# Fitting a minibinder to a GyrI-like domain

Exposed tryptophans and other nonpolar side chains lie close to glutamates at this site on a GyrI-like small molecule binding domain-containing protein from Spirochaetales. A binder has to cover the greasy surface while leaving those charges access to water or a polar partner.

Target sequence: MAFSIKILTLYKDLNFSTDSNIETDKNERLEIYKNGVSKHNMSPALDEYLKDGIQCGFALPKDSTAKADYAIKAGKYFFVQGDLKKDNINEAAEALWLESIWQEQTLDMDTVYVRYINEDNHEAFQIFRKVAAN

Starting minibinder, 90 residues: KKYRREKGDKIIELEVGEEEIILHVYFKNFVVILIADTGGKVIEIKLEGNPSKRDIEVVKELIKKVKKRKFKNAQEVVLFVLQQLMKEYQ

Folding the sequences together gives this model.
Amino acid sequence: MAFSIKILTLYKDLNFSTDSNIETDKNERLEIYKNGVSKHNMSPALDEYLKDGIQCGFALPKDSTAKADYAIKAGKYFFVQGDLKKDNINEAAEALWLESIWQEQTLDMDTVYVRYINEDNHEAFQIFRKVAAN
Amino acid sequence: KKYRREKGDKIIELEVGEEEIILHVYFKNFVVILIADTGGKVIEIKLEGNPSKRDIEVVKELIKKVKKRKFKNAQEVVLFVLQQLMKEYQ
């Protein structure tokens, strides 16, 4: 299964909240993976798969005034999307990392963002890794 | 585990082992081979095949640049070497 890797520019933060008392979009959920991305300072796929994720809650509406607990900050990212039922998320993470090597771009070594989207009973995962300054 | 990508008229191969990483960058007439440990220490840079005088000069300069730098990890050295070679052989 081939993954389509894209370079994506976020112009605004994607905001998330864990507060059950605040209005959120329950169809968009965020997890953040830290410190487990590169056991060998190379690739998350070589650490077998993503684990020990931080549960960052659900997406805040675009016009919300609530304070976000977590965010995918504005910036330039390598991005891949897959089907949660059909695709292997660790293979997607590996493909995303490899594409950064092929494109000669350095990715953030500490943080991997995984957004889950549930629309019409179709569940997708999305992986964001920020392009690091050279 | 071994990964391979064709990029124009070049072929890039990356082999990732438990203790070392090996990068091959194949050009039409020669190959540049980087061997580094996982911490980014360069073990060897080799030039094989039938390089021209210019190709030899490029790799000699690459080796000098690599020796002047300390790399934080294997990814940093692989990207540095790839970036330098792709810059010279666009």

The binder meets the target mainly through its first strand and second helix. Each trial makes one edit to the parent, the best design so far. All structures and binding changes here come from computation, with nothing measured in the laboratory.

## Around the target's W102 and E104

What happens with K7A, at a strand 1 lysine that forms a salt bridge with target E104 and a hydrogen bond to the backbone of target W102?

Prediction: The edit is strongly disfavored by the calculation, and K7 stays. The alanine variant cannot be placed reliably on the target, so its contacts are unknown. Losing the lysine's polar links is the likely cause.

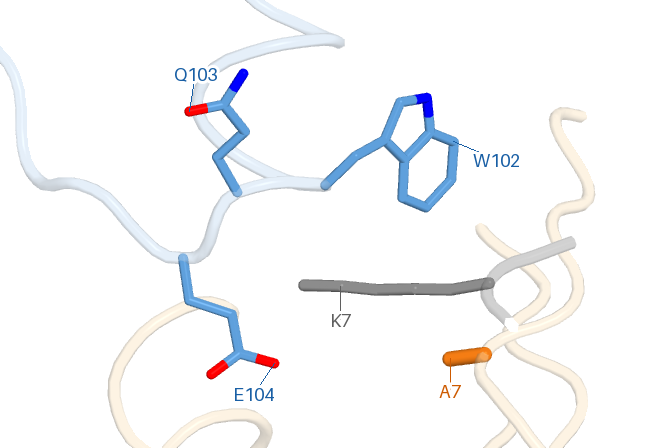
Binder edit K7A near target W102, Q103 and E104, with the old side chain gray, the new one orange and target residues blue. In every panel, a dashed line is a polar contact in that particular model; the text goes by what most predictions agree on, which may be fewer bonds.

How does L79R fare, replacing a helix 2 leucine that rests against target I101, E104 and T106?

Prediction: Predicted affinity hardly changes, and the parent keeps leucine. Arginine leaves target I101, lies along E104, Q105 and T106, and hydrogen-bonds to T106, while binder Q75 gains a bond to target S100. Polar gains may offset the lost nonpolar contact.

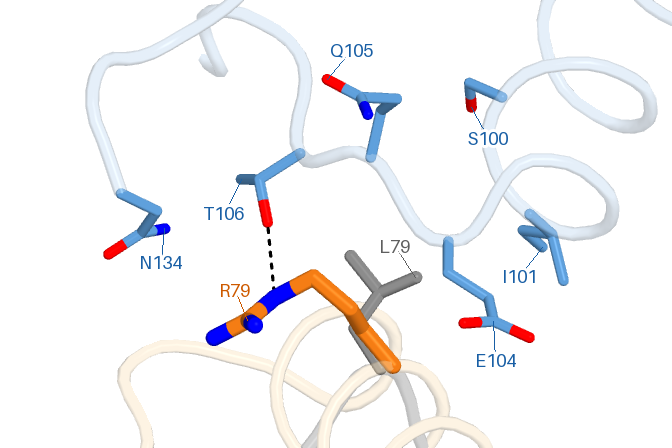
Binder edit L79R beside target I101, E104, Q105 and T106.

What follows from R5K, where the strand 1 arginine pairs with target E99 and leans on target W102?

Prediction: The modelled interaction gets stronger, and R5K enters the parent. Lysine keeps the W102 contact but loses the salt bridge, so the contacts alone do not explain the gain. Its smaller charged tip may fit more easily beside the tryptophan.

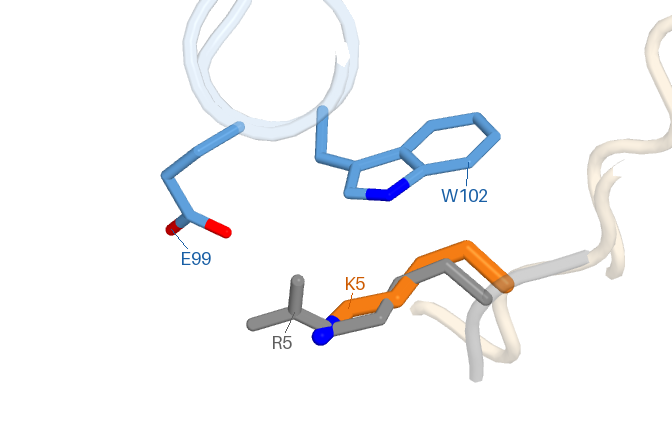
Binder edit R5K with target E99 and W102.

What does Y3R do to a design whose strand 1 tyrosine lies against target E94, W97, L98 and W102 and hydrogen-bonds to E94?

Prediction: It is predicted to be very harmful and is dropped. No dependable bound arrangement emerges. Arginine could in principle pair with glutamate, but it is probably a poor substitute for a ring on this largely nonpolar patch.

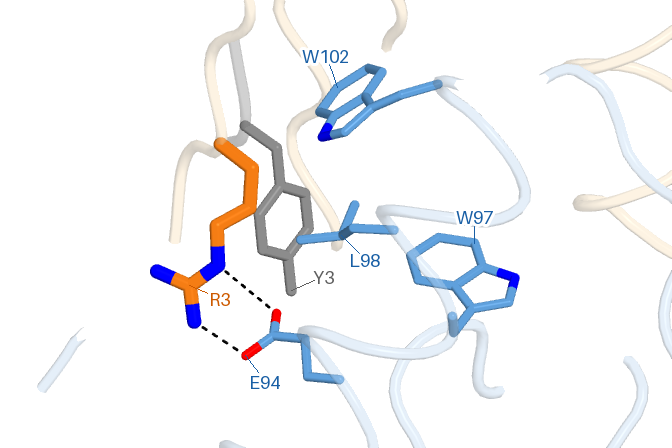
Binder edit Y3R with target E94, W97, L98 and W102.

What about K7Y, which puts a ring in place of the lysine linked to target E104 and the W102 backbone?

Prediction: Predicted affinity decreases, so the parent is unchanged. Tyrosine only grazes those residues. Its neutral ring apparently cannot replace an ammonium group that serves both a carboxylate and a backbone carbonyl.

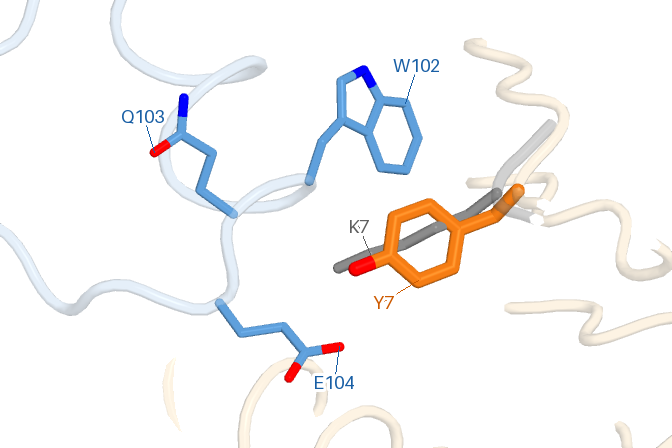
Binder edit K7Y near target W102, Q103 and E104.

## The binder's second helix

How does Q75Y turn out, given that the glutamine touches target M42, I101 and M109 and hydrogen-bonds to W97?

Prediction: The edit is predicted to improve binding and is carried forward. Tyrosine sits against target I101 and M109 and hydrogen-bonds to S100 and the L107 backbone. Binder E76 now meets target M109 and binder Q83 bonds to target T106, although binder L14 leaves target W97. The ring probably covers nonpolar surface while carrying its hydroxyl to new partners.

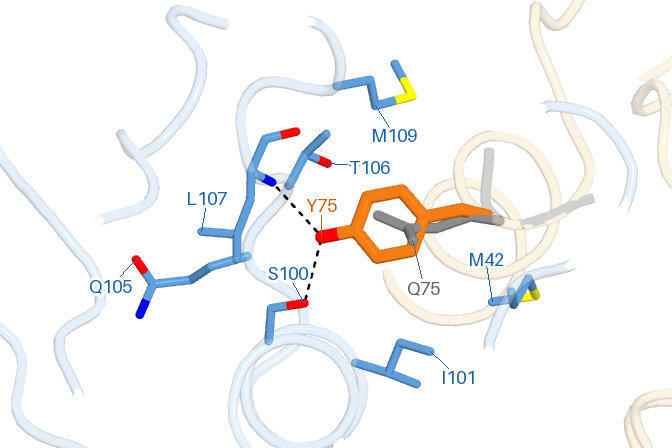
Binder edit Q75Y among target S100, I101, L107 and M109.

What comes of A74I, enlarging an alanine in contact with target M42?

Prediction: The modelled interaction gets much weaker, and alanine is retained. Isoleucine still touches M42, and binder V78 gains contact with target I101, so the contacts do not account for the loss. One possibility is that the branched side chain shifts how the helix sits.

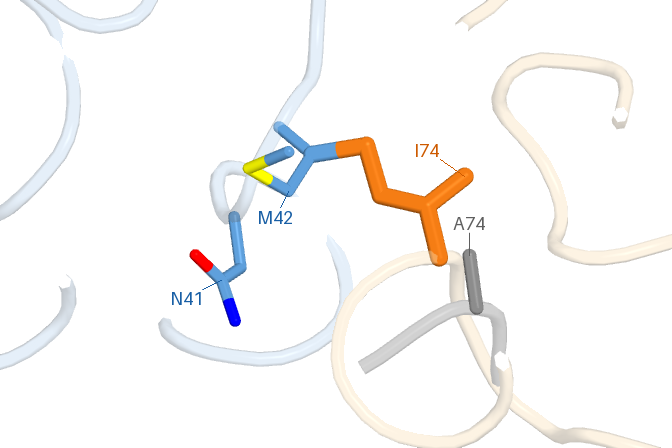
Binder edit A74I beside target N41 and M42.

What is the effect of Q83Y, where glutamine lies against target E104 and hydrogen-bonds to its backbone and to target T106?

Prediction: The calculation disfavors it, and Q83 remains. Tyrosine makes neither bond and only brushes E104. Its rigid ring probably cannot bring a donor to where this target loop accepts one.

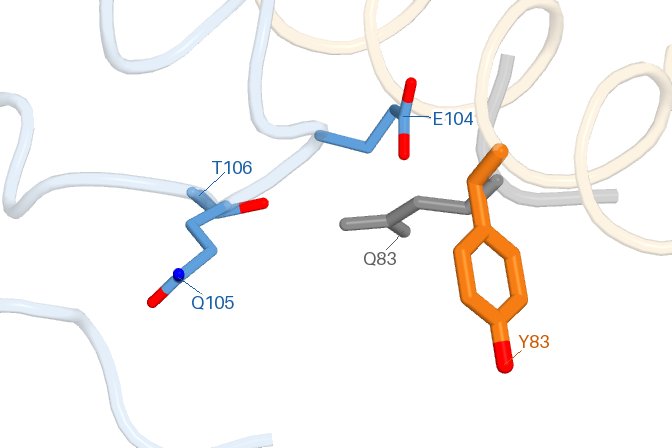
Binder edit Q83Y with target E104, Q105 and T106.

## The glutamates E94 and E104 of the target

How does Y3M compare with the tyrosine that bonds to target E94 and covers target W97, L98 and W102?

Prediction: It is predicted to impair binding and is set aside. Methionine keeps L98 and W102 but loses E94 and W97, though binder L14 regains contact with W97. Nonpolar character seems to do only part of the job of a broad ring with a hydroxyl.

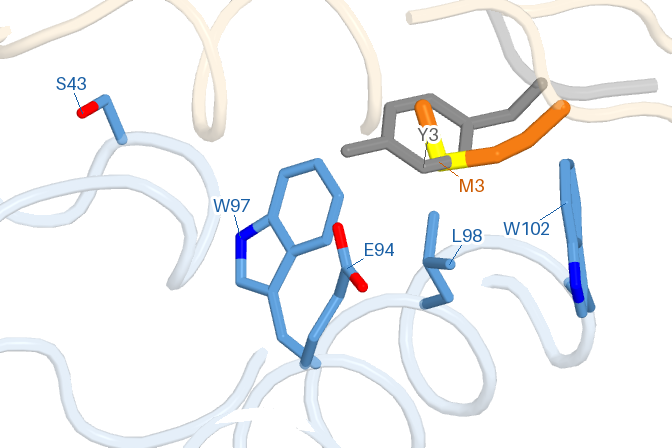
Binder edit Y3M with target E94, W97, L98 and W102.

What does Q83R change, at the glutamine bonded to target T106 and the E104 backbone?

Prediction: The edit is predicted to be harmless but brings no clear gain, so it is not adopted. Arginine reproduces the glutamine's contacts, with no salt bridge to E104. This suggests that a flexible hydrogen-bond donor matters more here than charge.

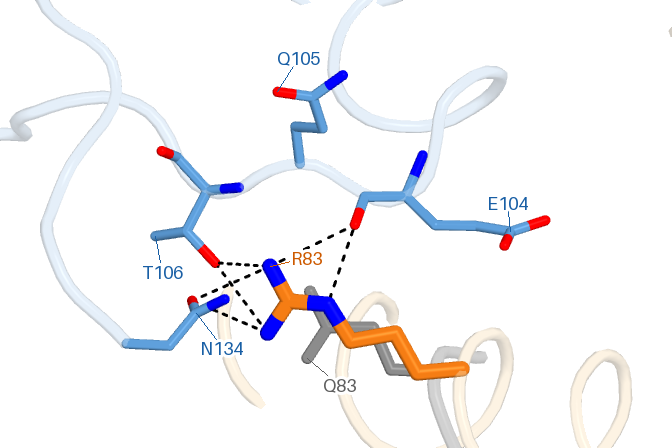
Binder edit Q83R beside target E104, Q105 and T106.

What happens when K1Y replaces the first residue of strand 1, a lysine salt-bridged to target E94?

Prediction: The modelled interaction stays about as strong, and K1 is kept. Tyrosine settles against target A45 and L46, while binder Y75 picks up target T106. The new packing plausibly compensates for the missing ion pair.

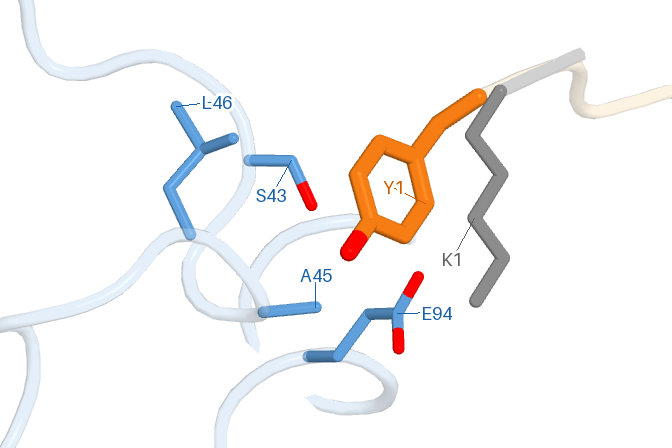
Binder edit K1Y near target A45, L46 and E94.

And K7D, which reverses the charge of the lysine engaging target E104 and the W102 backbone?

Prediction: Predicted affinity decreases sharply, and the edit is discarded. Aspartate puts a negative charge close to E104, making repulsion a likely contributor. Binder E76 also loses target M109, and binder Q83 loses its bond to target T106. Together with K7A and K7Y, this points to a need for positive charge.

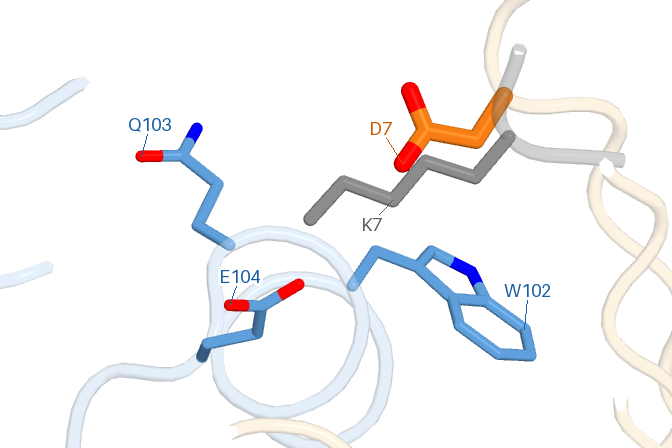
Binder edit K7D with target W102, Q103 and E104.

## Along the target's W97, I101 and W102

What results from Y75H, where tyrosine contacts target I101 and M109 and bonds to target S100 and the L107 backbone?

Prediction: The edit is predicted to impair binding severely, so Y75 stays. Histidine touches target M42, W97, I101 and M109 and bonds to W97, much as glutamine does. Binder L14 regains target W97, while binder E76 loses target M109. The shorter side chain probably cannot reach the tyrosine's hydrogen-bond partners.

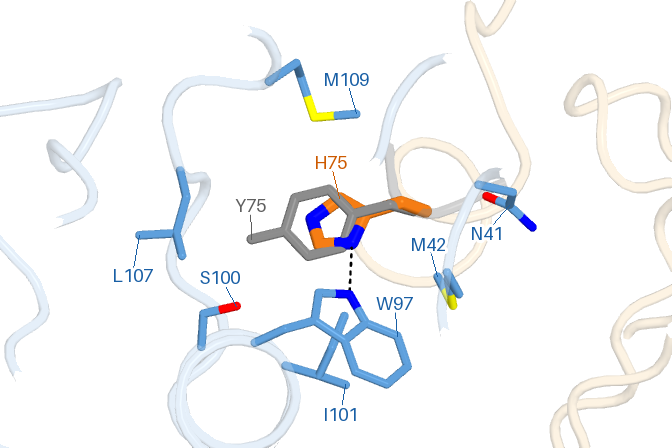
Binder edit Y75H among target M42, W97, S100, I101, L107 and M109.

How does K5W fare, exchanging the lysine that lies against target W102 for a tryptophan?

Prediction: It is heavily disfavored by the calculation and goes no further. The variant's placement is too uncertain for contacts to be read. A bulky, rigid indole may not fit a space that accepts flexible lysine or arginine.

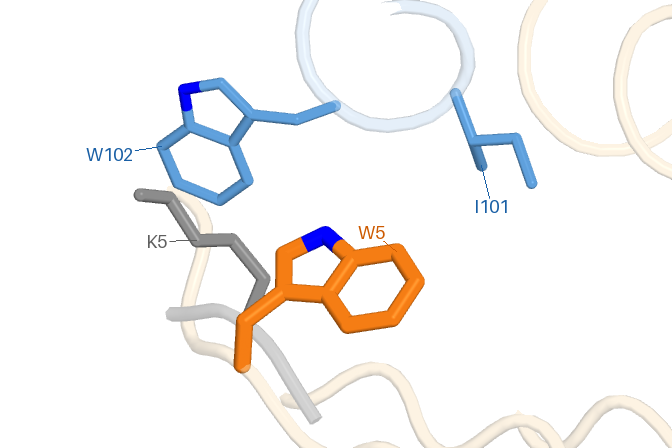
Binder edit K5W beside target I101 and W102.

What does R4Q do, at a strand 1 arginine that only skims target W102?

Prediction: The modelled interaction gets weaker, and the parent keeps R4. Glutamine makes similarly marginal contact, which leaves the result unexplained. Losing positive charge near an acidic surface could play a part.

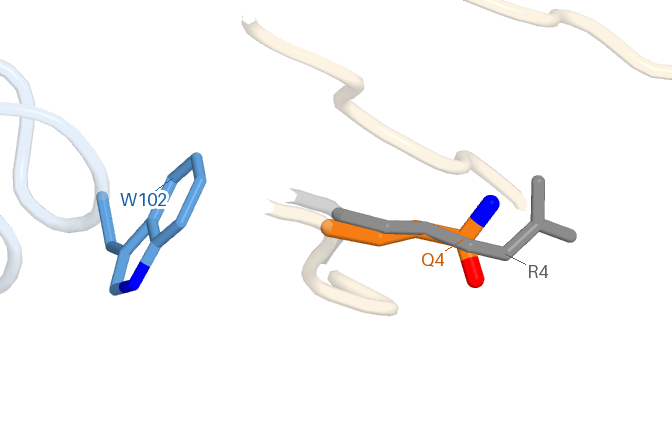
Binder edit R4Q near target W102.

What follows from L79V, shortening the helix 2 leucine that now contacts target I101, E104, Q105 and T106?

Prediction: Predicted affinity increases, and the edit joins the parent. Valine keeps the same partners. Binder Y75 gains contact with target T106 and a bond to the Q105 backbone, binder K72 replaces E76 against target M109, and binder Q83 loses its bond to target T106. The smaller side chain may let the helix settle more closely against the target loop.

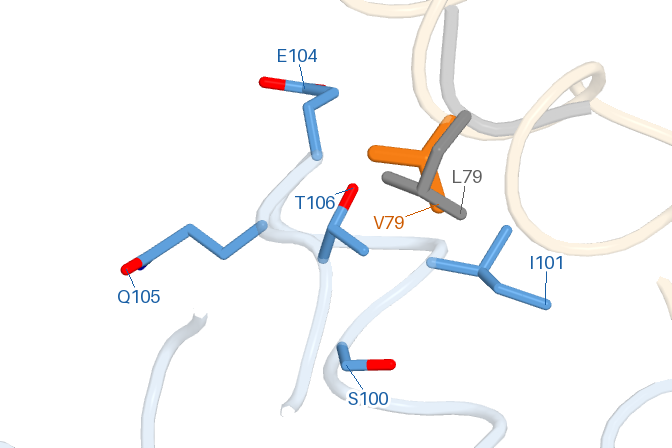
Binder edit L79V with target I101, E104, Q105 and T106.

## The whole interface

The best design combines R5K, Q75Y and L79V. The calculation favors it far above the start and predicts its interface with confidence.

Final sequence: KKYRKEKGDKIIELEVGEEEIILHVYFKNFVVILIADTGGKVIEIKLEGNPSKRDIEVVKELIKKVKKRKFKNAYEVVVFVLQQLMKEYQ

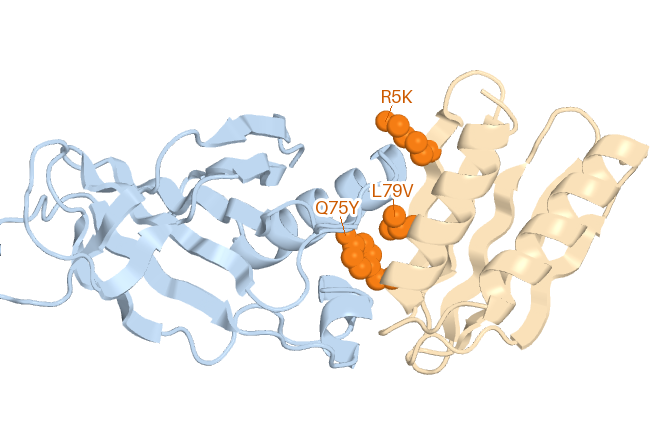
The final complex, with the target pale blue, the binder pale orange and the side chains changed by R5K, Q75Y and L79V as orange spheres.

On the binder's first strand, the predictions favor tyrosine at position 3, covering target W97, L98 and W102 while bonding to E94. They favor lysine at position 5 against target W102, and lysine at 7 for target E104 and the W102 backbone. Arginine is preferred to glutamine at position 4, while position 1 accepts lysine or tyrosine.

On the second helix, they favor a small alanine at 74 against target M42, a tyrosine at 75 that reaches target S100 and the loop backbone, and a compact valine at 79. Position 83 suits a flexible donor such as glutamine or arginine.

The changes to avoid, by these predictions, are removing or reversing the charge at binder position 7, giving up either tyrosine at 3 or 75, and placing tryptophan at 5, isoleucine at 74 or tyrosine at 83.